Biochemist: Which surface does this nanobody cover on its target, a DUF2922 domain-containing protein?

The target sequence is: MATTTKTLKLTFLNGEKKKNSITLGDALDNLTEEQVRQAMNTIASANVFEKDGVAYYETPQSASYVERTVSDIFNDGANSELASADKQD

The starting nanobody is: QWQLVESGGGLVQAGGSLRLSCTASGFTVSDYLVGWYRQTAGNEREWVAFIVPFNLTHYADSVKGRFTISRDNAKNTVYLQMNSLKPEDTAVYYCAAYNAATRESSWGQGTPVTVSS

In silico complex, binder last:
């Protein structure tokens, strides 16, 4: 059974001009450029995320949707005595 | 003026769940970054999760997969659903919002959470 996840990756430059990214699960899959820029500007302007005096998310740089699909070749954890009980928890 | 009031803290056994609430007045929570933070005695306040416009959420690695931040716009309230709690989650939990126009943060008074083993 294949499992696909879709995440939104937001990439910033930190206060030392190095890239830092946030990966957001459960993001809406139809956000516009304007909406994403607004969200990133909100994060950057908050300036409450820092380590050792260096802001984590200072300058918005890029954003992309990232899809990851896992297709099992086998999964021995699917034995009948436990398989259905564990699927969604 | 911006006000935030946390509630929902308490004592819970390890593996249990709690839901924290942060009710805001003076601003609309859906327009700003709202976050949950926690602090243990003698330590710096640690960021836990935030939510920004358009329901974009982000979590600290230590809580990812166990905690969920959400927002109810009709009640002007942000929630933190805490599942699979561990003793190391014991802390005072604070809700905070950042006003980009004034560059000021507003904090609640905190709600204590104790997770017993």
């Amino acid at each position: 059974m294949a499992t696909t996840t879709k995440t939104l990756k937001l990439t910033f430059l930190n206060g030392e001009k190095k890239k830092n990214s946030i990966t957001l699960g459960d993001a809406l899959d139809n956000l516009t450029e304007e909406q994403v820029r607004q969200a990133m500007n909100t994060i950057a302007s908050a300036n409450v995320f820092e380590k050792d005096g260096v802001a984590y998310y200072e300058t918005p740089q890029s954003a992309s949707y990232v899809e990851r699909t896992v297709s099992d070749i086998f999964n021995d954890g699917a034995n009948s005595e436990l398989a259905s009980a564990d699927k969604q928890d | 003026q911006w006000q935030l009031v946390e509630s929902g803290g308490g004592l819970v056994q390890a593996g249990g769940s709690l839901r924290l609430s942060c009710t805001a007045s003076g601003f609309t929570v859906s327009d700003y970054l709202v976050g949950w933070y926690r602090q243990t005695a003698g330590n710096e306040r640690e960021w836990v999760a935030f939510i920004v416009p358009f329901n974009l959420t982000h979590y600290a690695d230590s809580v990812k997969g166990r905690f969920t931040i959400s927002r109810d716009n009709a009640k002007n309230t942000v929630y933190l659903q805490m599942n699979s709690l561990k003793p190391e989650d014991t802390a005072v939990y604070y809700c905070a919002a950042y006003n980009a126009a004034t560059r000021e943060s507003s904090w609640g008074q905190g709600t204590p959470v104790t997770v017993s083993s």

Structural biologist: It covers a largely hydrophobic patch formed by the target's helix around Ile43, a strand carrying Ile22 and Leu24, and neighbouring loops. Numbering is sequential along each chain, not an antibody scheme. All structures and outcomes here are computed, and would need confirming by experiment. Each trial is compared with the parent, the best design so far.

Biochemist: The first swap is binder phenylalanine 50 to tyrosine, in CDR2. The phenylalanine rests against target Ile43 and Phe49.

Structural biologist: The modelled interaction gets weaker, with no reliable pose. The added hydroxyl may be costly to bury among nonpolar groups.

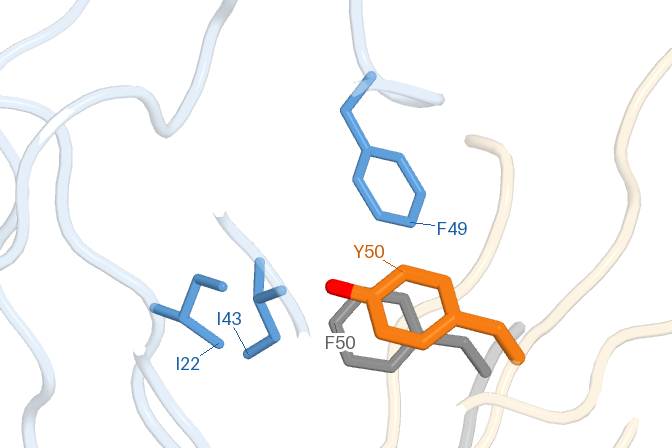
Phenylalanine 50 to tyrosine near target Ile43 and Phe49, with the old side chain gray, the new orange and target residues blue. In every panel, a dashed line is a polar contact in that particular model; a bond that most other predictions lack is treated as absent in the text.

Biochemist: What about phenylalanine 50 to leucine with phenylalanine 54 to threonine? Binder Phe54, also in CDR2, meets target Leu31, Gln35 and Gln38.

Structural biologist: The pair weakens the modelled interaction and leaves the pose uncertain. Losing either ring could leave the interface underfilled.

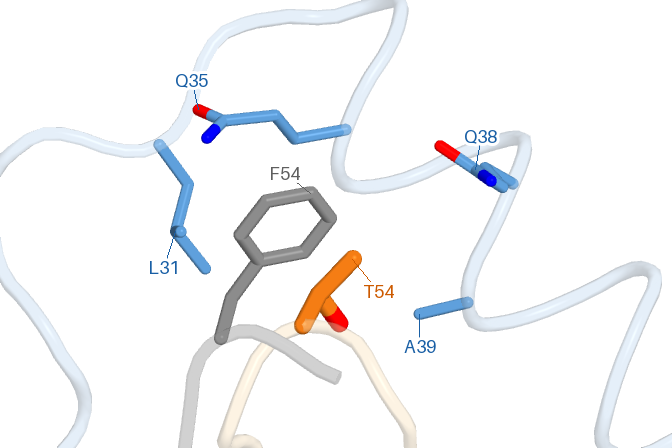
Phenylalanine 54 to threonine, beside target Leu31, Gln35 and Gln38.

Biochemist: And threonine 57 to glycine, where CDR2 only grazes target Leu24?

Structural biologist: The modelled interaction is weaker. No dependable pose explains why, though glycine might loosen the loop.

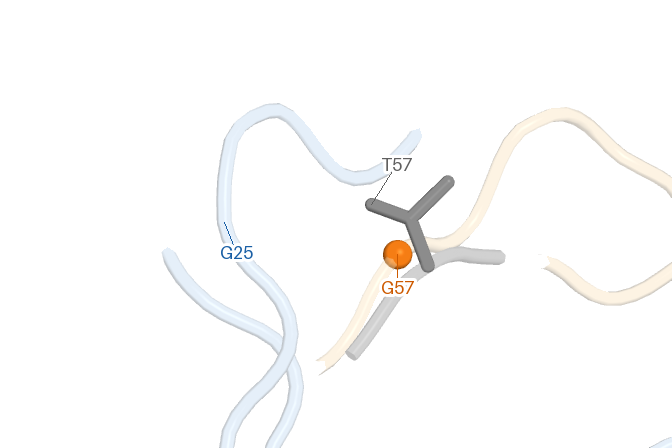
Threonine 57 to glycine, near target Gly25.

Biochemist: Next come leucine 33 to aspartate and proline 53 to asparagine. The CDR1 leucine contacts target Ile43, Ala46 and Phe49, and the CDR2 proline meets target Thr42.

Structural biologist: They give a weaker modelled interaction and no clear placement. Burying a charge or freeing the loop could be responsible.

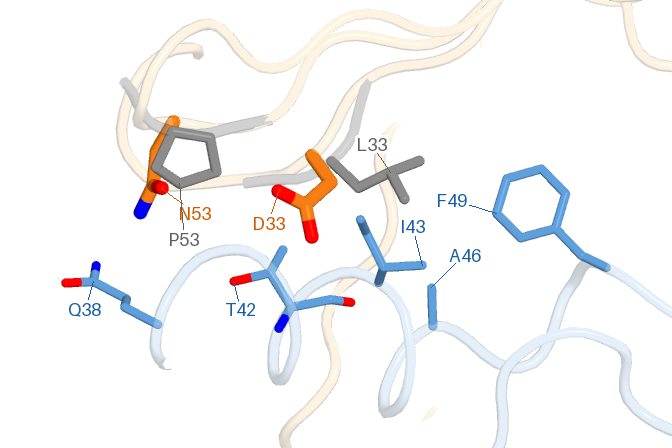
Leucine 33 to aspartate and proline 53 to asparagine, overlaid on the parent's pose near target Thr42 and Ile43.

Biochemist: How does leucine 56 to valine fare? This CDR2 leucine reaches target Leu8, Leu24, Ala27 and Leu31.

Structural biologist: The modelled interaction weakens, and the pose is unresolved. Valine is probably too short for that hydrophobic cluster.

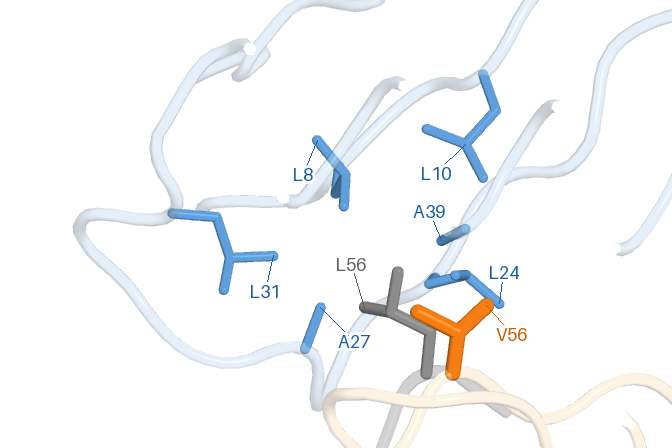
Leucine 56 to valine, among target Leu8, Leu24 and Leu31.

Biochemist: Take leucine 33 to lysine, facing the target helix, with serine 105 to arginine, where CDR3 brushes target Val48.

Structural biologist: The modelled interaction comes out weaker, without a trustworthy pose. Both swaps bring charge toward nonpolar surface, a likely mismatch.

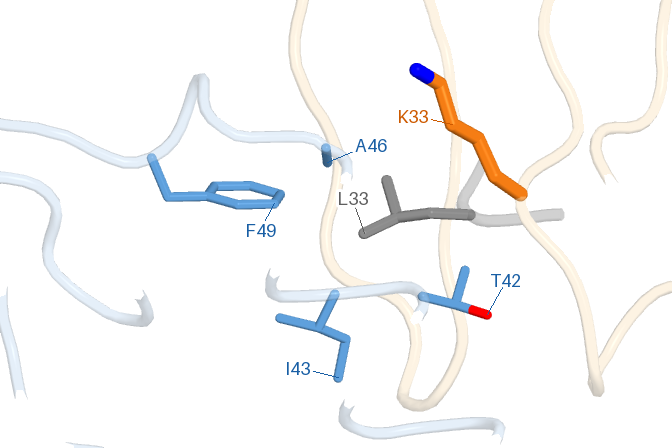
Leucine 33 to lysine, near target Ile43, Ala46 and Phe49.

Biochemist: And serine 105 to tryptophan alone, at that glancing contact with target Val48?

Structural biologist: The modelled interaction gets stronger, and this becomes the parent. Binder Trp105 lies against target Ala46 and Val48, plausibly covering surface that serine cannot. Binder Leu33 and Phe50 also trade target Phe49 for Val48.

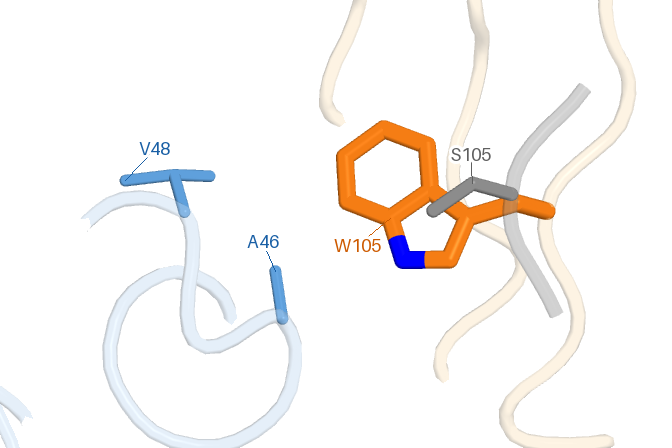
Serine 105 to tryptophan, beside target Ala46 and Val48.

Biochemist: What of leucine 33 to lysine with phenylalanine 50 to glutamate? Both parent residues now touch target Ile43 and Val48.

Structural biologist: The modelled interaction gets far weaker, with no credible pose. Charged groups here would presumably shed water without finding compensating partners.

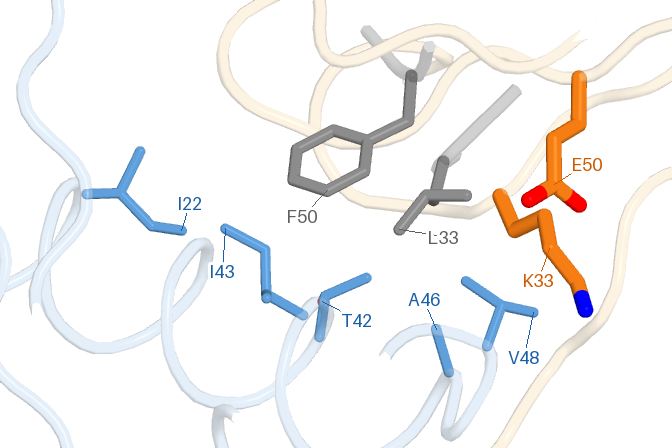
Leucine 33 to lysine and phenylalanine 50 to glutamate, near target Ile43 and Val48.

Biochemist: Consider phenylalanine 54 to tyrosine with leucine 56 to isoleucine. The ring meets target Leu31, Gln35 and Gln38, and the leucine now touches target Leu24.

Structural biologist: Together they strengthen the modelled interaction, and both carry forward. Binder Tyr54 retains packing and hydrogen-bonds to target Gln38, while binder Ile56 reaches target Leu8, Leu10 and Leu24. The hydroxyl, the altered branching or both may help.

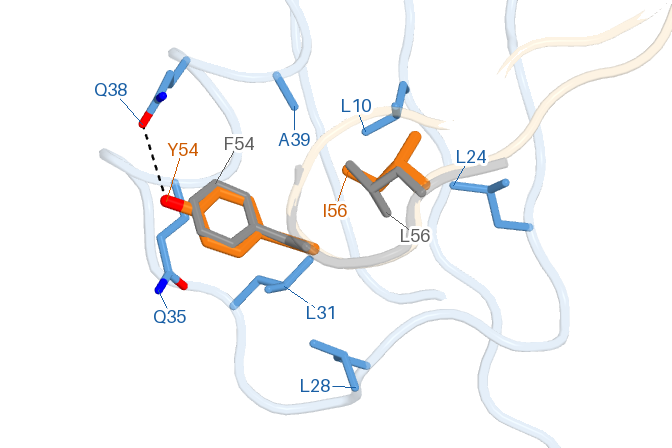
Phenylalanine 54 to tyrosine and leucine 56 to isoleucine, with target Leu10, Leu24 and Gln38.

Biochemist: Now valine 52 to tyrosine with histidine 58 to tyrosine, both in CDR2? The valine touches target Ile43, while the histidine meets target Ile22 and hydrogen-bonds to target Tyr57.

Structural biologist: A much weaker modelled interaction results, with no settled pose. The larger rings may crowd the interface.

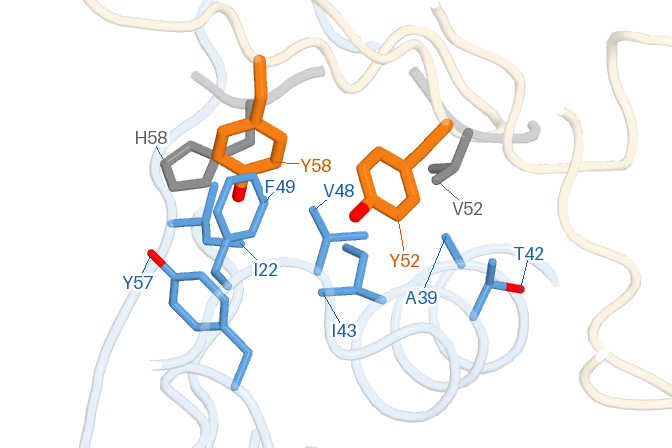
Valine 52 to tyrosine and histidine 58 to tyrosine, near target Ile22, Ile43 and Tyr57.

Biochemist: Suppose histidine 58 to tyrosine comes with arginine 103 to threonine, where CDR3 skims target Ser45.

Structural biologist: Again the modelled interaction is far weaker and the placement doubtful. Suspicion falls on the shared loss of histidine and its hydrogen bond, though that swap never appears alone.

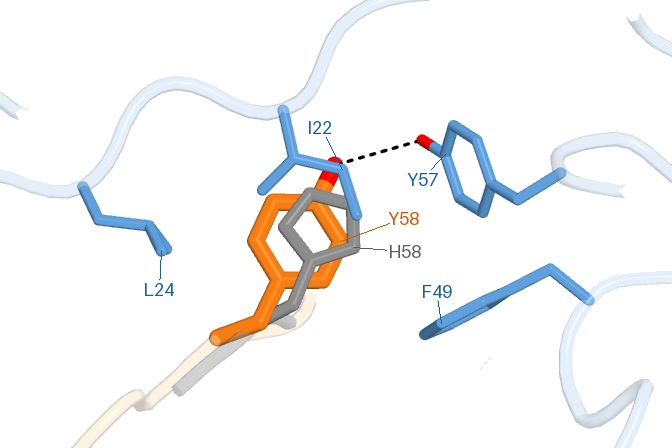
Histidine 58 to tyrosine, beside target Ile22 and Tyr57.

Biochemist: What about valine 52 to isoleucine with tyrosine 54 to leucine? The valine contacts target Ile43, and the tyrosine bonds to target Gln38.

Structural biologist: The modelled interaction weakens sharply. Binder Ile52 still meets target Ile43, and binder Leu54 touches target Leu31 and Gln35, but the Gln38 hydrogen bond disappears, which probably contributes.

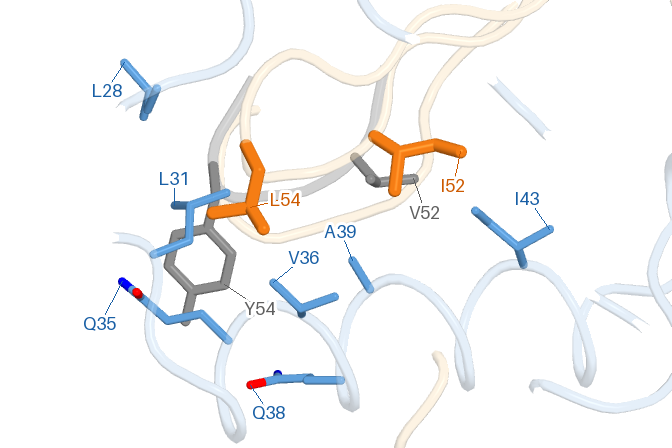
Valine 52 to isoleucine and tyrosine 54 to leucine, near target Leu31, Gln38 and Ile43.

Biochemist: And valine 52 to tyrosine by itself, against target Ile43?

Structural biologist: That weakens the modelled interaction. The tyrosine touches target Thr42 and Ile43, but binder Phe50 loses target Ile43 and binder Trp47 loses target Val48, suggesting that the ring displaces its neighbours.

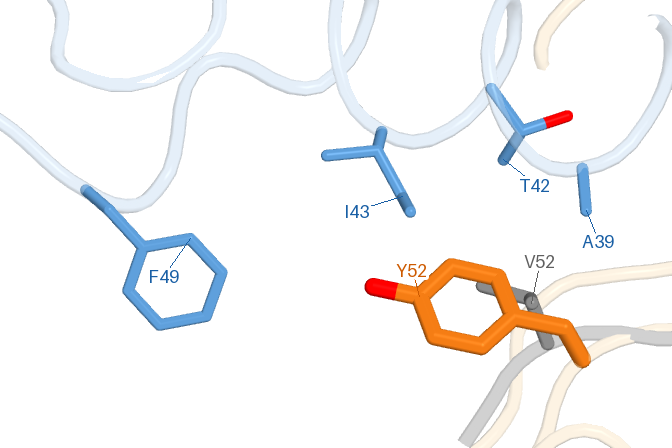
Valine 52 to tyrosine, beside target Thr42 and Ile43.

Biochemist: Next are isoleucine 56 to leucine and histidine 58 to methionine, which face the target's leucine cluster and its Ile22 and Tyr57, respectively.

Structural biologist: The modelled interaction becomes much weaker. Binder Leu56 keeps only target Leu24, and methionine meets target Ile22, Ile43 and Phe49 without bonding to Tyr57. Its nonpolar contacts apparently cannot offset the losses.

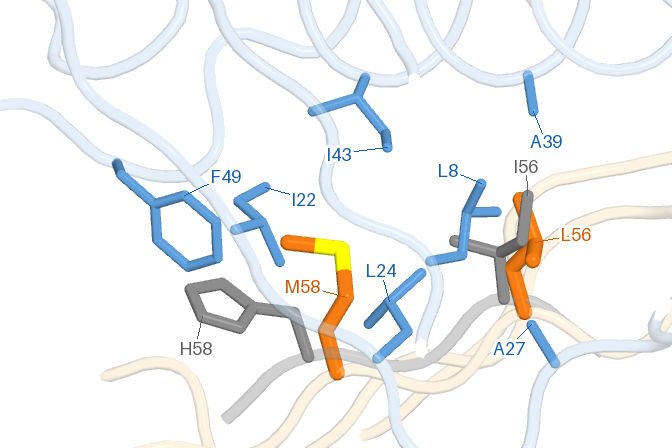
Isoleucine 56 to leucine and histidine 58 to methionine, among target Ile22, Leu24 and Phe49.

Biochemist: How about valine 52 to tyrosine with proline 53 to alanine? The valine rests on target Ile43, and the proline hardly reaches target Ala39.

Structural biologist: The modelled interaction gets stronger, making this the parent. Binder Tyr52 hydrogen-bonds to target Gln38 and Thr42. Binder Tyr54 gains a backbone-to-backbone bond with target Leu28, and binder Tyr37 bonds to the backbone of target Val48. Alanine makes no steady contact, but since the tyrosine alone is unfavorable, replacing proline probably lets the loop accommodate it.

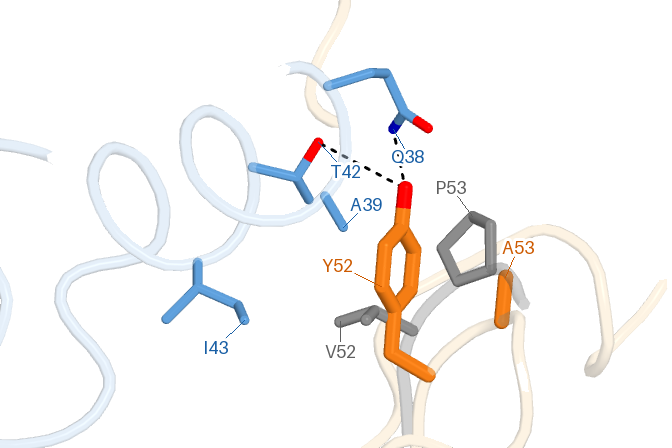
Valine 52 to tyrosine and proline 53 to alanine, near target Gln38, Ala39 and Thr42.

Biochemist: Then asparagine 55 to aspartate with arginine 103 to tyrosine? The CDR2 asparagine bonds to target Asp26's backbone and touches Ala27 beside it; the arginine grazes target Ser45.

Structural biologist: The modelled interaction is far weaker. Binder Tyr103 contacts target Ser45, but binder Asp55 loses the backbone bond, and hydrogen bonds elsewhere vanish. Aspartate lacks asparagine's donor group and may repel target Asp26, though the swaps aren't separated.

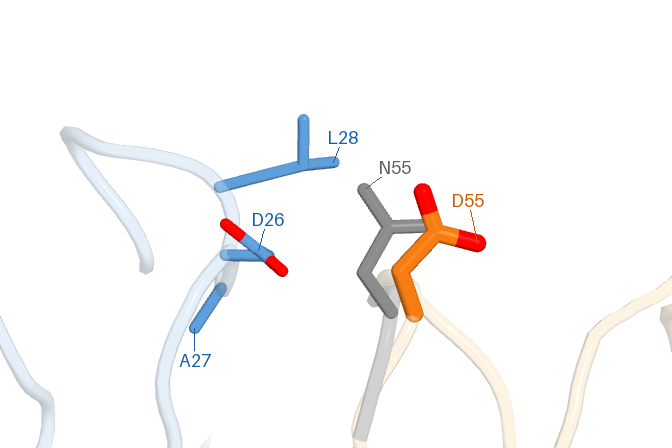
Asparagine 55 to aspartate, beside target Asp26, Ala27 and Leu28.

Biochemist: What of tyrosine 32 to lysine in CDR1 with alanine 101 to threonine in CDR3? Neither parent residue consistently touches the target.

Structural biologist: The modelled interaction is essentially unchanged, so the parent stays. Neither replacement makes steady contact, which may explain the tolerance despite some lost contacts elsewhere.

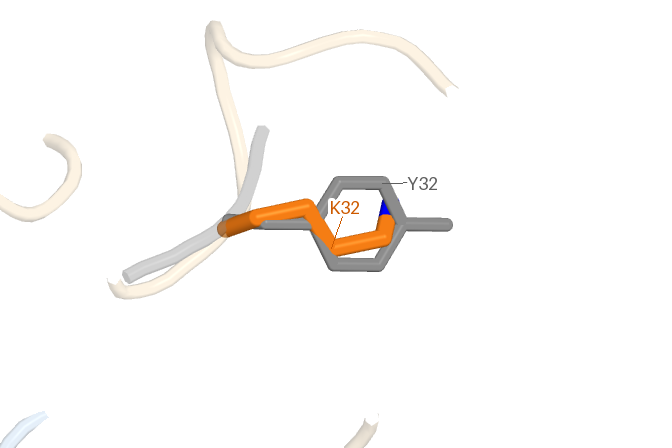
Tyrosine 32 to lysine, with no target residue close enough to draw.

Biochemist: And tyrosine 52 to isoleucine with tryptophan 105 to serine? The tyrosine bonds to target Gln38 and Thr42; the tryptophan covers target Val48 and bonds to target Ala46's backbone.

Structural biologist: They greatly weaken the modelled interaction. Binder Ile52 touches target Ala39 and Ile43, while serine has no lasting contact. Removing both rings and their hydrogen bonds is the likely cost.

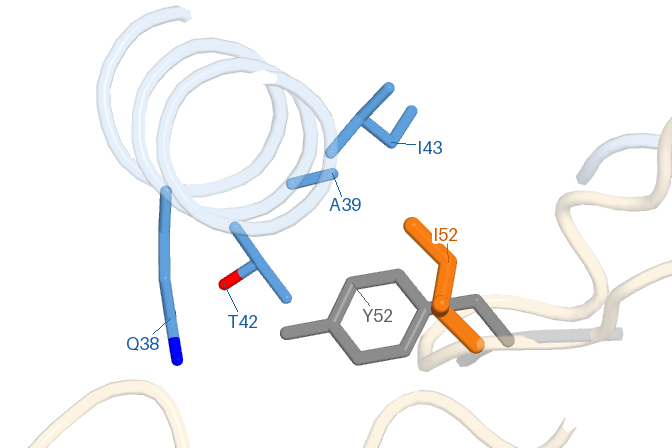
Tyrosine 52 to isoleucine, near target Gln38, Ala39, Thr42 and Ile43.

Biochemist: Consider asparagine 55 to glutamine with tyrosine 98 to glutamine. The asparagine bonds to target Asp26, and the CDR3 tyrosine lies across target Thr42, Ser45 and Ala46, bonding to Ser45.

Structural biologist: The modelled interaction gets much weaker. Both glutamines keep those hydrogen bonds, but the ring's packing disappears, and binder Leu33 and Phe50 lose target Val48. That suggests packing matters here, though either swap could contribute.

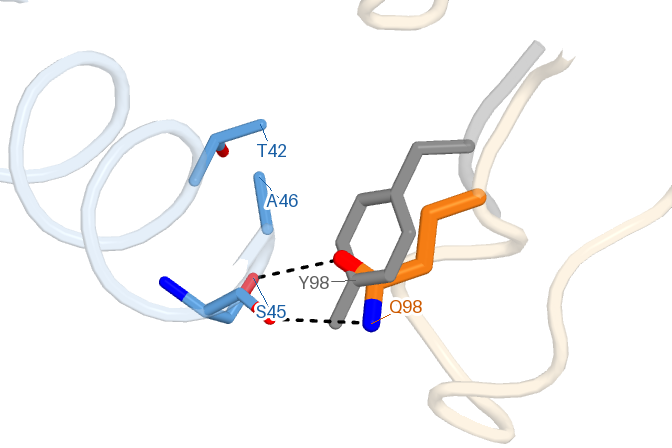
Tyrosine 98 to glutamine, beside target Thr42, Ser45 and Ala46.

Biochemist: Which design is best overall?

Structural biologist: The one combining valine 52 to tyrosine, proline 53 to alanine, phenylalanine 54 to tyrosine, leucine 56 to isoleucine and serine 105 to tryptophan. Its modelled interaction is far stronger than the starting design's, with moderate confidence in the predicted interface.

Its sequence is: QWQLVESGGGLVQAGGSLRLSCTASGFTVSDYLVGWYRQTAGNEREWVAFIYAYNITHYADSVKGRFTISRDNAKNTVYLQMNSLKPEDTAVYYCAAYNAATREWSWGQGTPVTVSS

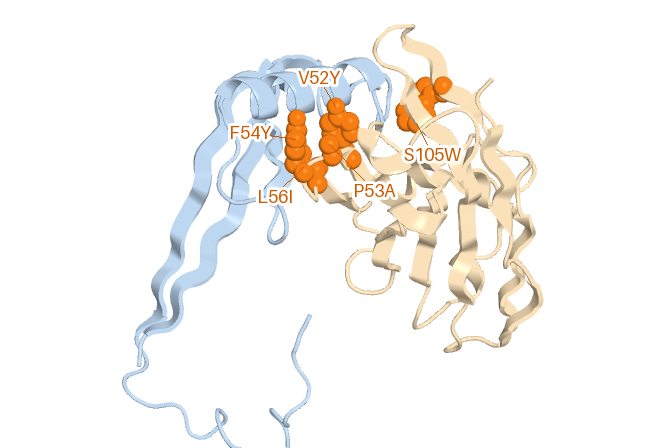
The final complex, with the target pale blue, the binder pale orange and side chains that differ from the start as orange spheres.

Biochemist: So what does this target want from a binder?

Structural biologist: The predictions favor a hydrophobic centre, with binder Leu33, Trp47 and Phe50 over target Ile43, Val48 and Phe49, and binder Ile56 on target Leu24. Around it, they favor rings that both pack and hydrogen-bond: binder Tyr52, Tyr54, Tyr98 and Trp105 along the helix, and binder His58 against target Tyr57. Binder Tyr52 is favored when alanine replaces the neighbouring proline, and binder Asn55 offers a neutral amide to the target backbone.

They argue against charge at binder positions 33, 50 and 55, tyrosine at 50 or 58, glycine at 57, and smaller side chains at 54, 56, 98 or 105, although many of those warnings rest on paired swaps.